Designing a nanobody against a zinc ribbon domain-containing protein

The target was a zinc ribbon domain-containing protein from an Actinomycetes bacterium, possibly one domain of a larger protein.

Target sequence: MRNCRECGGAVQDDFRFCPHCGKAQRTKIVEYFQGHPDIGDGGLRVSVYLTEPQHARLSVWRGEEAQAAISLDPHESGRLAGFLLAAGRQRHTGLVSRVLSRL

The binder was a nanobody of 118 residues, numbered sequentially along the chain rather than by an antibody scheme.

Starting design: QVQLVESGGGLVQAGGSLRLSCAASRSTRRFEEMGWYRQAPGKQRELVADIFNEIDIRYADSVKGRFTIARDNAKNTAYLQMNSLKPEDTAVYYCNADKGYRSSEELWGQGTQVTVSS

Predicted structure:
Amino acid sequence: MRNCRECGGAVQDDFRFCPHCGKAQRTKIVEYFQGHPDIGDGGLRVSVYLTEPQHARLSVWRGEEAQAAISLDPHESGRLAGFLLAAGRQRHTGLVSRVLSRL
Amino acid sequence: QVQLVESGGGLVQAGGSLRLSCAASRSTRRFEEMGWYRQAPGKQRELVADIFNEIDIRYADSVKGRFTIARDNAKNTAYLQMNSLKPEDTAVYYCNADKGYRSSEELWGQGTQVTVSS
């Protein structure tokens, strides 16, 4: 249990938002994507920032050390998500785009 | 328990400079991400600057060109150089760090007051 820094209400440590005032309890949402087991080690950490300027930071990790990072604005984050989804669908449907399949 | 300790706040005239420092209260694993946020009375806490492992830095638009974030990885310390201060920079400045890597585990300092008089 800790107090919300915005309103002072009690908040469980794992809550993303204060149940009393609705304010975010963290600056970002983080997901860790494991690297392909047969190609390399490490992973990709994606951080989506909840405060302005809003963007996503993508960082490559080996163990507990970040190796590289970039930040994408919301537009480029959406393009990346759309690209990955579209490329995955082409593989699942059996359709092959010679340009996309080279990625 | 690791805590973040800010220093360097105070009262300064418009056009002046201040340098904030933030360090861990005890020896700990290096934070890959450290940053500064500020909150004026009646306003929401907002990002000022953060630095990710000297690789990726972001600034709020309102401070670009005037503030510079840097870090000393050996000391697990972040600095905020604030130049050309304006009355609207008046706020409590909070240090933030993230000690997680697969998940997020944020730490906050207690805050240091910066007051810019005209």
């Amino acid at each position: 249990m800790r107090n919300c820094r915005e309103c002072g209400g009690a908040v469980q440590d794992d809550f993303r938002f204060c149940p009393h005032c609705g304010k975010a309890q963290r600056t970002k949402i983080v997901e860790y994507f494991q690297g392909h087991p047969d190609i390399g080690d490490g992973g990709l950490r994606v951080s989506v920032y909840l405060t302005e300027p809003q963007h996503a930071r993508l960082s490559v990790w080996r163990g507990e050390e970040a190796q590289a990072a970039i930040s994408l604005d919301p537009h480029e984050s959406g393009r990346l998500a759309g690209f990955l989804l579209a490329a995955g669908r082409q593989r699942h449907t059996g359709l092959v785009s010679r340009v996309l399949s080279r990625l | 328990q690791v805590q973040l300790v800010e220093s360097g706040g105070g009262l300064v005239q418009a056009g002046g400079s201040l340098r904030l420092s933030c360090a861990a209260s005890r020896s700990t694993r290096r934070f890959e991400e450290m940053g500064w946020y500020r909150q004026a009375p009646g306003k929401q806490r907002e990002l000022v600057a953060d630095i990710f492992n000297e690789i990726d830095i972001r600034y709020a638009d309102s401070v670009k060109g005037r503030f510079t974030i840097a870090r000393d990885n050996a000391k697990n310390t972040a600095y905020l150089q604030m130049n050309s201060l304006k009355p609207e920079d008046t706020a409590v400045y909070y240090c933030n760090a993230d000690k997680g890597y697969r998940s997020s585990e944020e730490l906050w300092g207690q805050g240091t007051q910066v007051t810019v008089s005209s």

The site lay mostly on the target's strands, which presented basic K28, R45 and R57, aromatic Y32, Y49, H55 and W61, and an alanine-rich stretch from A66 to S71. Adjoining loops supplied R26, T27, P53 and E64. All structures and effects described here were computed, with nothing measured in a lab. Every change was made in the binder, and each design was compared with the running best, initially the starting design.

The first design was I55T + D98A + S104Y. In CDR2, I55 had touched target A68, while in CDR3, D98 had formed salt bridges with target K28 and R45 and S104 had rested on target V30. Predicted affinity was lower. The complex could not be modelled reliably, so new contacts were unknown, though losing an acid between basic residues was a plausible cost.

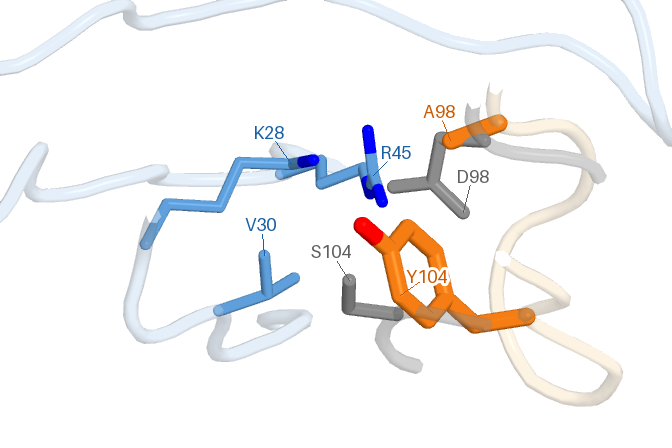
S104Y and D98A near target K28, V30 and R45, with the variant laid onto the earlier pose, old side chains in gray, new ones in orange and target residues in blue. In every panel, a dashed line is a polar contact in that particular model; the text goes by what most predictions agree on, which may be fewer bonds.

I55L + D98N altered the same contact with target A68 and the same salt bridges. The pair was computed to be unfavorable. L55 reached target A66, A68 and A69, while N98 lay against K28 and hydrogen-bonded to R45. Binder Q44 gained contact with target E6, and binder R29 stopped resting on E64. The broader nonpolar contact may have been too little to offset the lost charge.

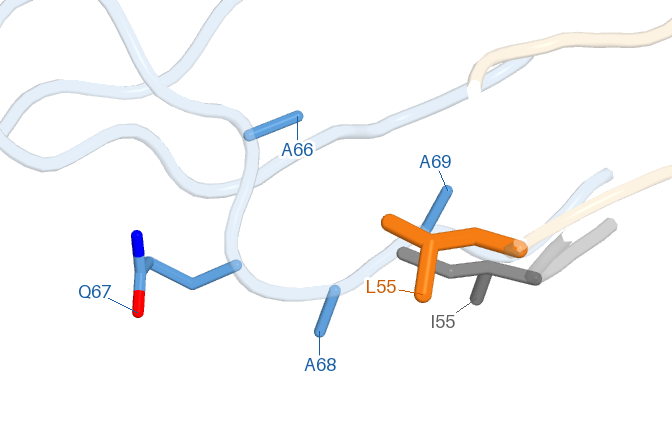
I55L beside target A66, Q67, A68 and A69.

N53V + I55P + D98Q changed those two positions along with N53, which had hydrogen-bonded to the backbone of target A66. This design scored far below the running best, and its placement was uncertain. Valine cannot make that side-chain hydrogen bond, proline restricts a loop, and glutamine is uncharged, so any of them could have contributed.

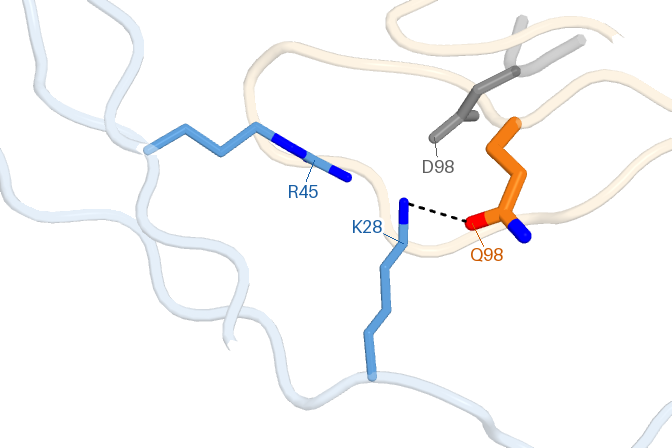
D98Q with target K28 and R45.

Next came R58F + D98L + E106T. Besides the salt bridges of D98, this involved R58 in CDR2, which had contacted target Y49, P53 and H55, and E106 in CDR3, which had leaned on target R26 and hydrogen-bonded to T27. The changes were expected to reduce affinity greatly. No dependable complex emerged, but removing two acids facing a basic surface was a likely burden.

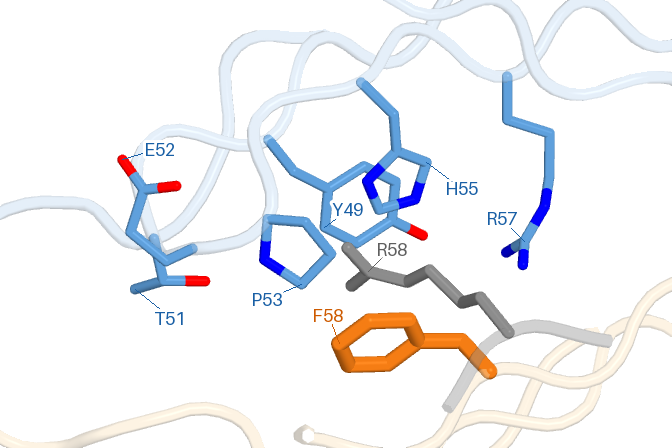
R58F among target Y49, T51, E52, P53, H55 and R57.

D98T + S103G replaced the bridging aspartate and a CDR3 serine that had only grazed target V30 and R45. Predicted affinity was about the same, and the starting design remained the running best. T98 hydrogen-bonded to target K28, binder E33 picked up a salt bridge with R45, and the backbone at binder positions 103 and 104 bonded to R26, although some other CDR3 contacts went. A more flexible loop and a substitute acid may have compensated, so D98 was not indispensable.

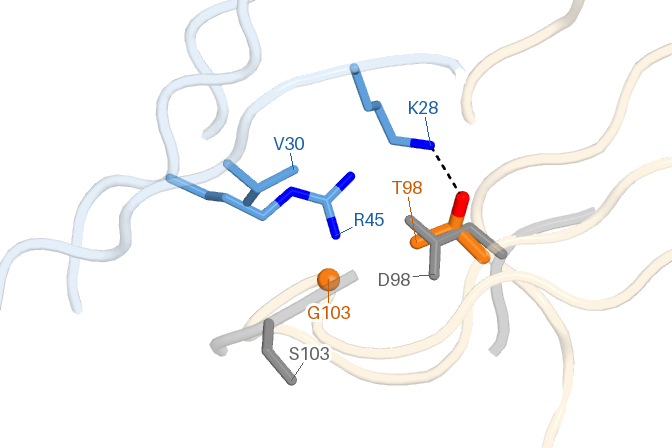
D98T and S103G near target K28, V30 and R45.

In R102M + S104I, the old CDR3 arginine had lain against target Y32 and hydrogen-bonded to Q34, and the serine had touched V30. The pair was computed to be roughly neutral and was not kept. M102 retained Y32 but lost Q34, I104 retained V30 and added a backbone bond to R26, and binder E106 gained a salt bridge with K28. This edge of the interface appeared to tolerate nonpolar side chains.

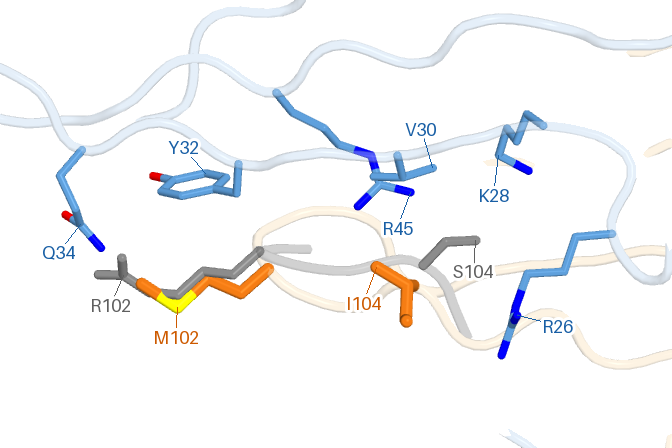
R102M and S104I with target R26, K28, V30, Y32, Q34 and R45.

R29F + D56S replaced two charged residues. R29 in CDR1 had paired with target E64, and D56 in CDR2 had paired with target R57 and hydrogen-bonded to S71. The design scored below the running best. F29 found no stable partner and S56 only brushed R57, so the lost ion pairs and hydrogen bonds probably explained the result, in unknown shares.

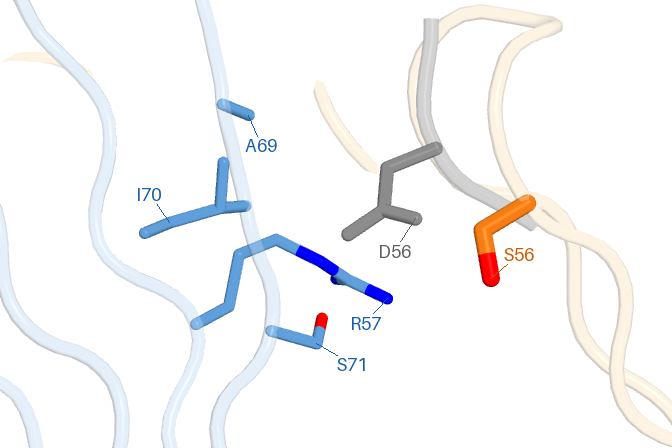
D56S near target R57, A69, I70 and S71.

I55F + D56E changed neighbors in CDR2, where isoleucine had touched target A68 and aspartate had held R57 and S71. Predicted affinity was higher, and this became the running best. F55 spread over target A66, Q67, A68 and A69. E56 preserved the salt bridge and the bonds to S71 while lying along A69, I70 and S71. Small alanines leave room for a flat ring, and glutamate offers the same charge with more reach, so both may have helped cover this strand.

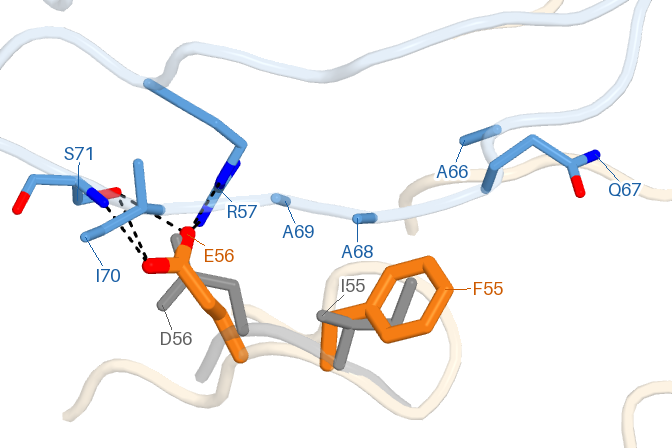
D56E and I55F alongside target R57 and the stretch from A66 to S71.

S103E + E106N moved an acid within CDR3. S103 had been marginally close to target V30 and R45, whereas E106 had hydrogen-bonded to the side chain and backbone of T27. The combination was expected to reduce affinity. E103 scarcely met R45, N106 scarcely met T27, and binder R29 again stopped resting on E64. Asparagine was probably too short to hold T27, and the relocated acid supplied no substitute.

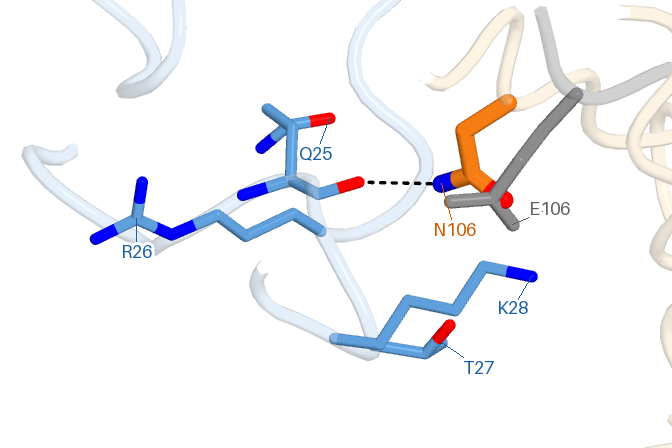
E106N near target Q25, R26, T27 and K28.

D50Q + F52E + Y101Q acted on the middle of the site. In CDR2, D50 had paired with target R57, and F52 had contacted R57, S59, W61 and A69. Y101 in CDR3 had lain against target Y32, W61, G63 and E64, with a backbone bond to R45. Predicted affinity was much lower. The binder shifted, Q50 had no lasting contact, and binder E33 lost its salt bridge with R57. E52 paired with R57 instead but left W61, while Q101 still reached Y32 and W61. The new ion pair apparently could not replace the original arrangement of acids and rings.

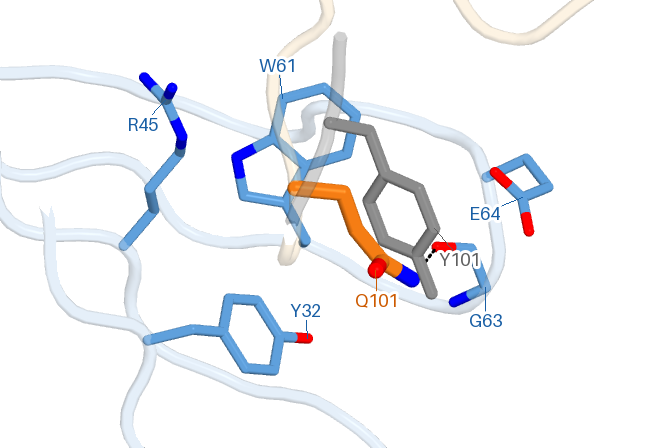
Y101Q with target Y32, R45, W61, G63 and E64.

D50L + E106L put leucines where acids had engaged target R57 and T27. The pair was computed to be strongly unfavorable, and no trustworthy binding geometry was obtained. Leucine can form neither salt bridges nor side-chain hydrogen bonds, so it probably suited these polar partners poorly.

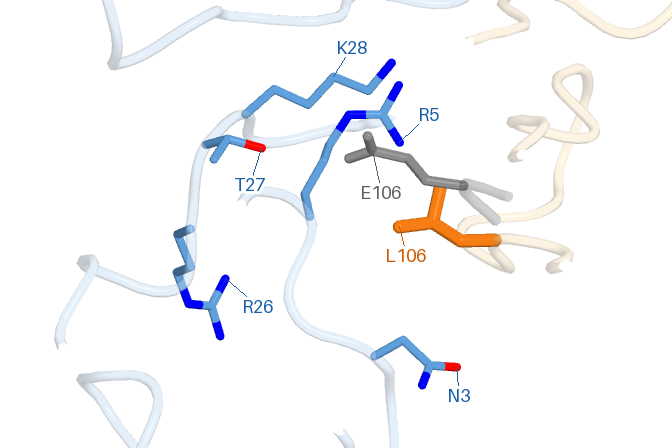
E106L near target N3, R5, R26, T27 and K28.

D98S + G100L + Y101L lay wholly in CDR3. D98 had bridged target K28 and R45, G100 had skimmed R45, and Y101 had spanned Y32, W61, G63 and E64. This design scored below the running best. S98 kept only a hydrogen bond to K28, and L100 added no real contact. L101 held Y32, W61 and the backbone bond to R45 but fell short of G63 and E64. Lost charge and shorter reach were both possible causes.

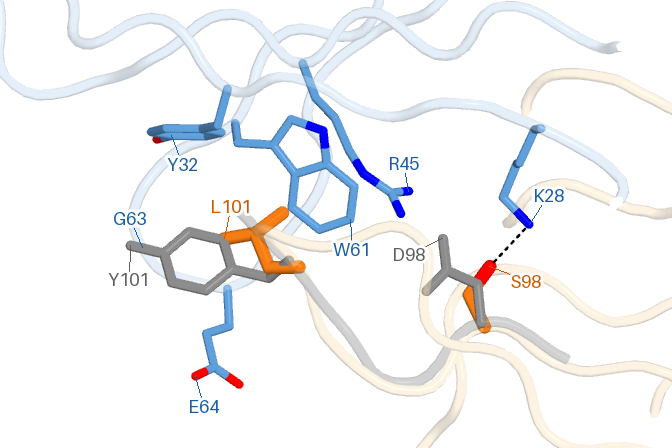
Y101L and D98S with target K28, Y32, R45, W61, G63 and E64.

The next design was R58I + Y101R + E105D. R58 had touched target Y49 and hydrogen-bonded to H55, close to the like charge of target R57. Y101 had reached from target Y32 and W61 to E64, and E105 in CDR3 had no consistent partner. These changes were expected to enhance affinity, and all were carried forward. I58 settled against target P53 and H55. R101 stayed against Y32 and W61, hydrogen-bonded to Y32 and the G63 backbone, and formed a salt bridge with E64. D105 remained unengaged. Relief of repulsion and the new ion pair were both reasonable explanations, though neither was isolated.

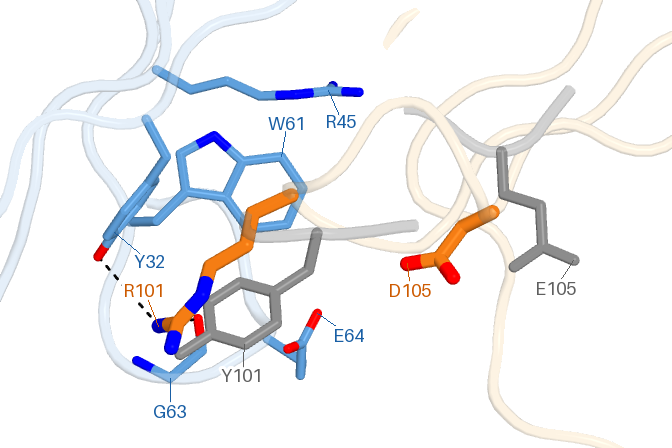
Y101R and E105D, shown with target Y32, R45, W61, G63 and E64.

In E54D + S103K, the CDR2 glutamate had made no regular contact, while S103 had by then hydrogen-bonded to target R26 and touched V30. The design scored above the running best and replaced it. D54 stayed clear of the target and K103 only grazed R45, so the contacts did not explain the gain.

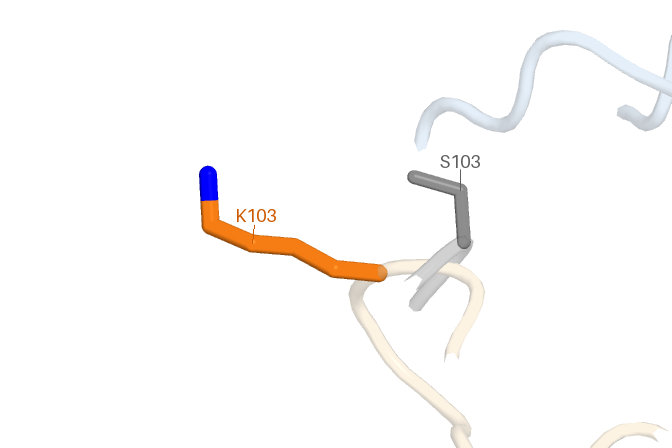
S103K, with the old binder laid onto the new pose and no target residue near enough to draw.

D50Q + F55W replaced the aspartate paired with target R57 and the ring covering A66 to A69. Predicted affinity was far lower. The binder moved, Q50 only brushed target Y49, W55 had no stable contact, and binder R29 lost E64. Tryptophan may have been too bulky, but every design that replaced D50 had suffered a large predicted loss, which made that salt bridge a strong suspect.

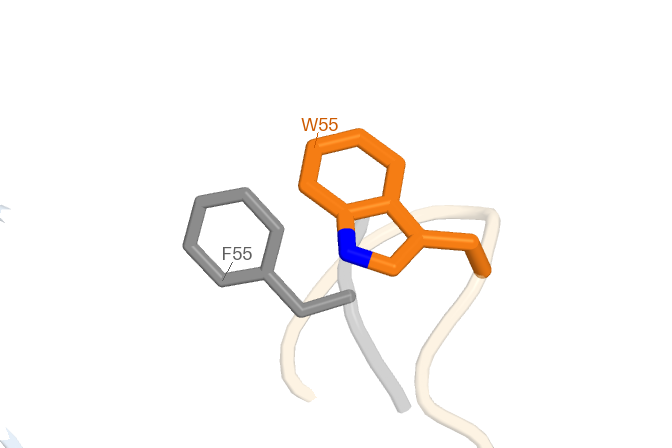
F55W, with the old binder laid onto the new pose and no target residue within drawing range.

R30Y + I58R changed a CDR1 arginine on the fringe of target E65 and the isoleucine resting on P53 and H55. This was computed to be highly unfavorable. Y30 found no partner, and R58 regained target Y49 and the hydrogen bond to H55, again near R57. Binder R29 gained a salt bridge with E65, but F52 lost W61 and R101 lost its hydrogen bond to Y32. Renewed repulsion may have disturbed the interface, although earlier designs had accommodated R58 and a role for R30Y could not be excluded.

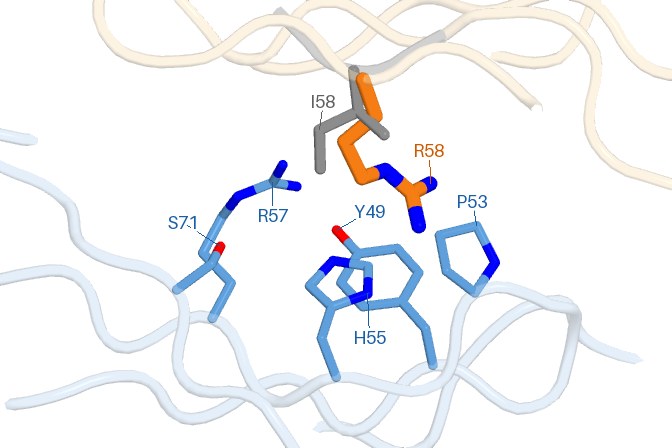
I58R among target Y49, P53, H55, R57 and S71.

The overall best design carried E54D + I55F + D56E + R58I + Y101R + S103K + E105D. Its predicted affinity was far higher than that of the starting design, and its interface was modelled with confidence.

Final design: QVQLVESGGGLVQAGGSLRLSCAASRSTRRFEEMGWYRQAPGKQRELVADIFNDFEIIYADSVKGRFTIARDNAKNTAYLQMNSLKPEDTAVYYCNADKGRRKSDELWGQGTQVTVSS

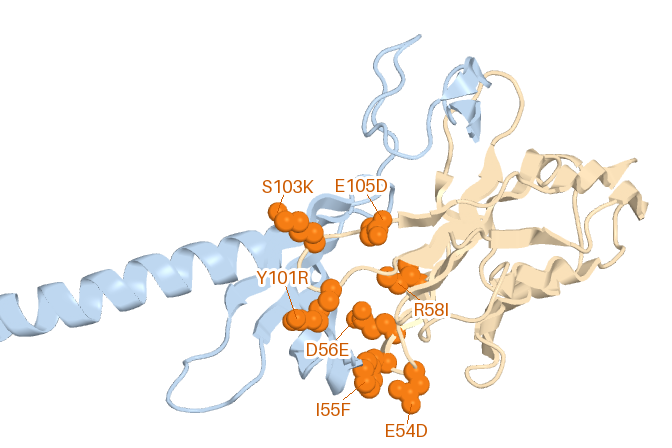
The final complex, with the target in pale blue, the binder in pale orange and the side chains that differ from the start as orange spheres.

Because changes always came in groups, the lessons for individual positions remained inferences. The predictions favored acids facing the target's basic center: binder E33, D50 and E56 around R57, and D98 between K28 and R45, where threonine was tolerated alongside S103G. They also favored keeping E106 at target T27. Phenylalanines suited binder position 52, against target W61, and position 55, over the alanine-rich strand. Isoleucine suited position 58, beside target P53 and H55, and arginines at 29 and 101 complemented target E64. Binder positions 102 and 104 were more permissive, while the predicted gain from changing 54 and 103 went unexplained. The predictions argued against neutralizing D50, D56 or E106, against most replacements of D98, and, less firmly, against removing the ring at 52, enlarging 55 to tryptophan or placing a positive charge at 58 next to target R57.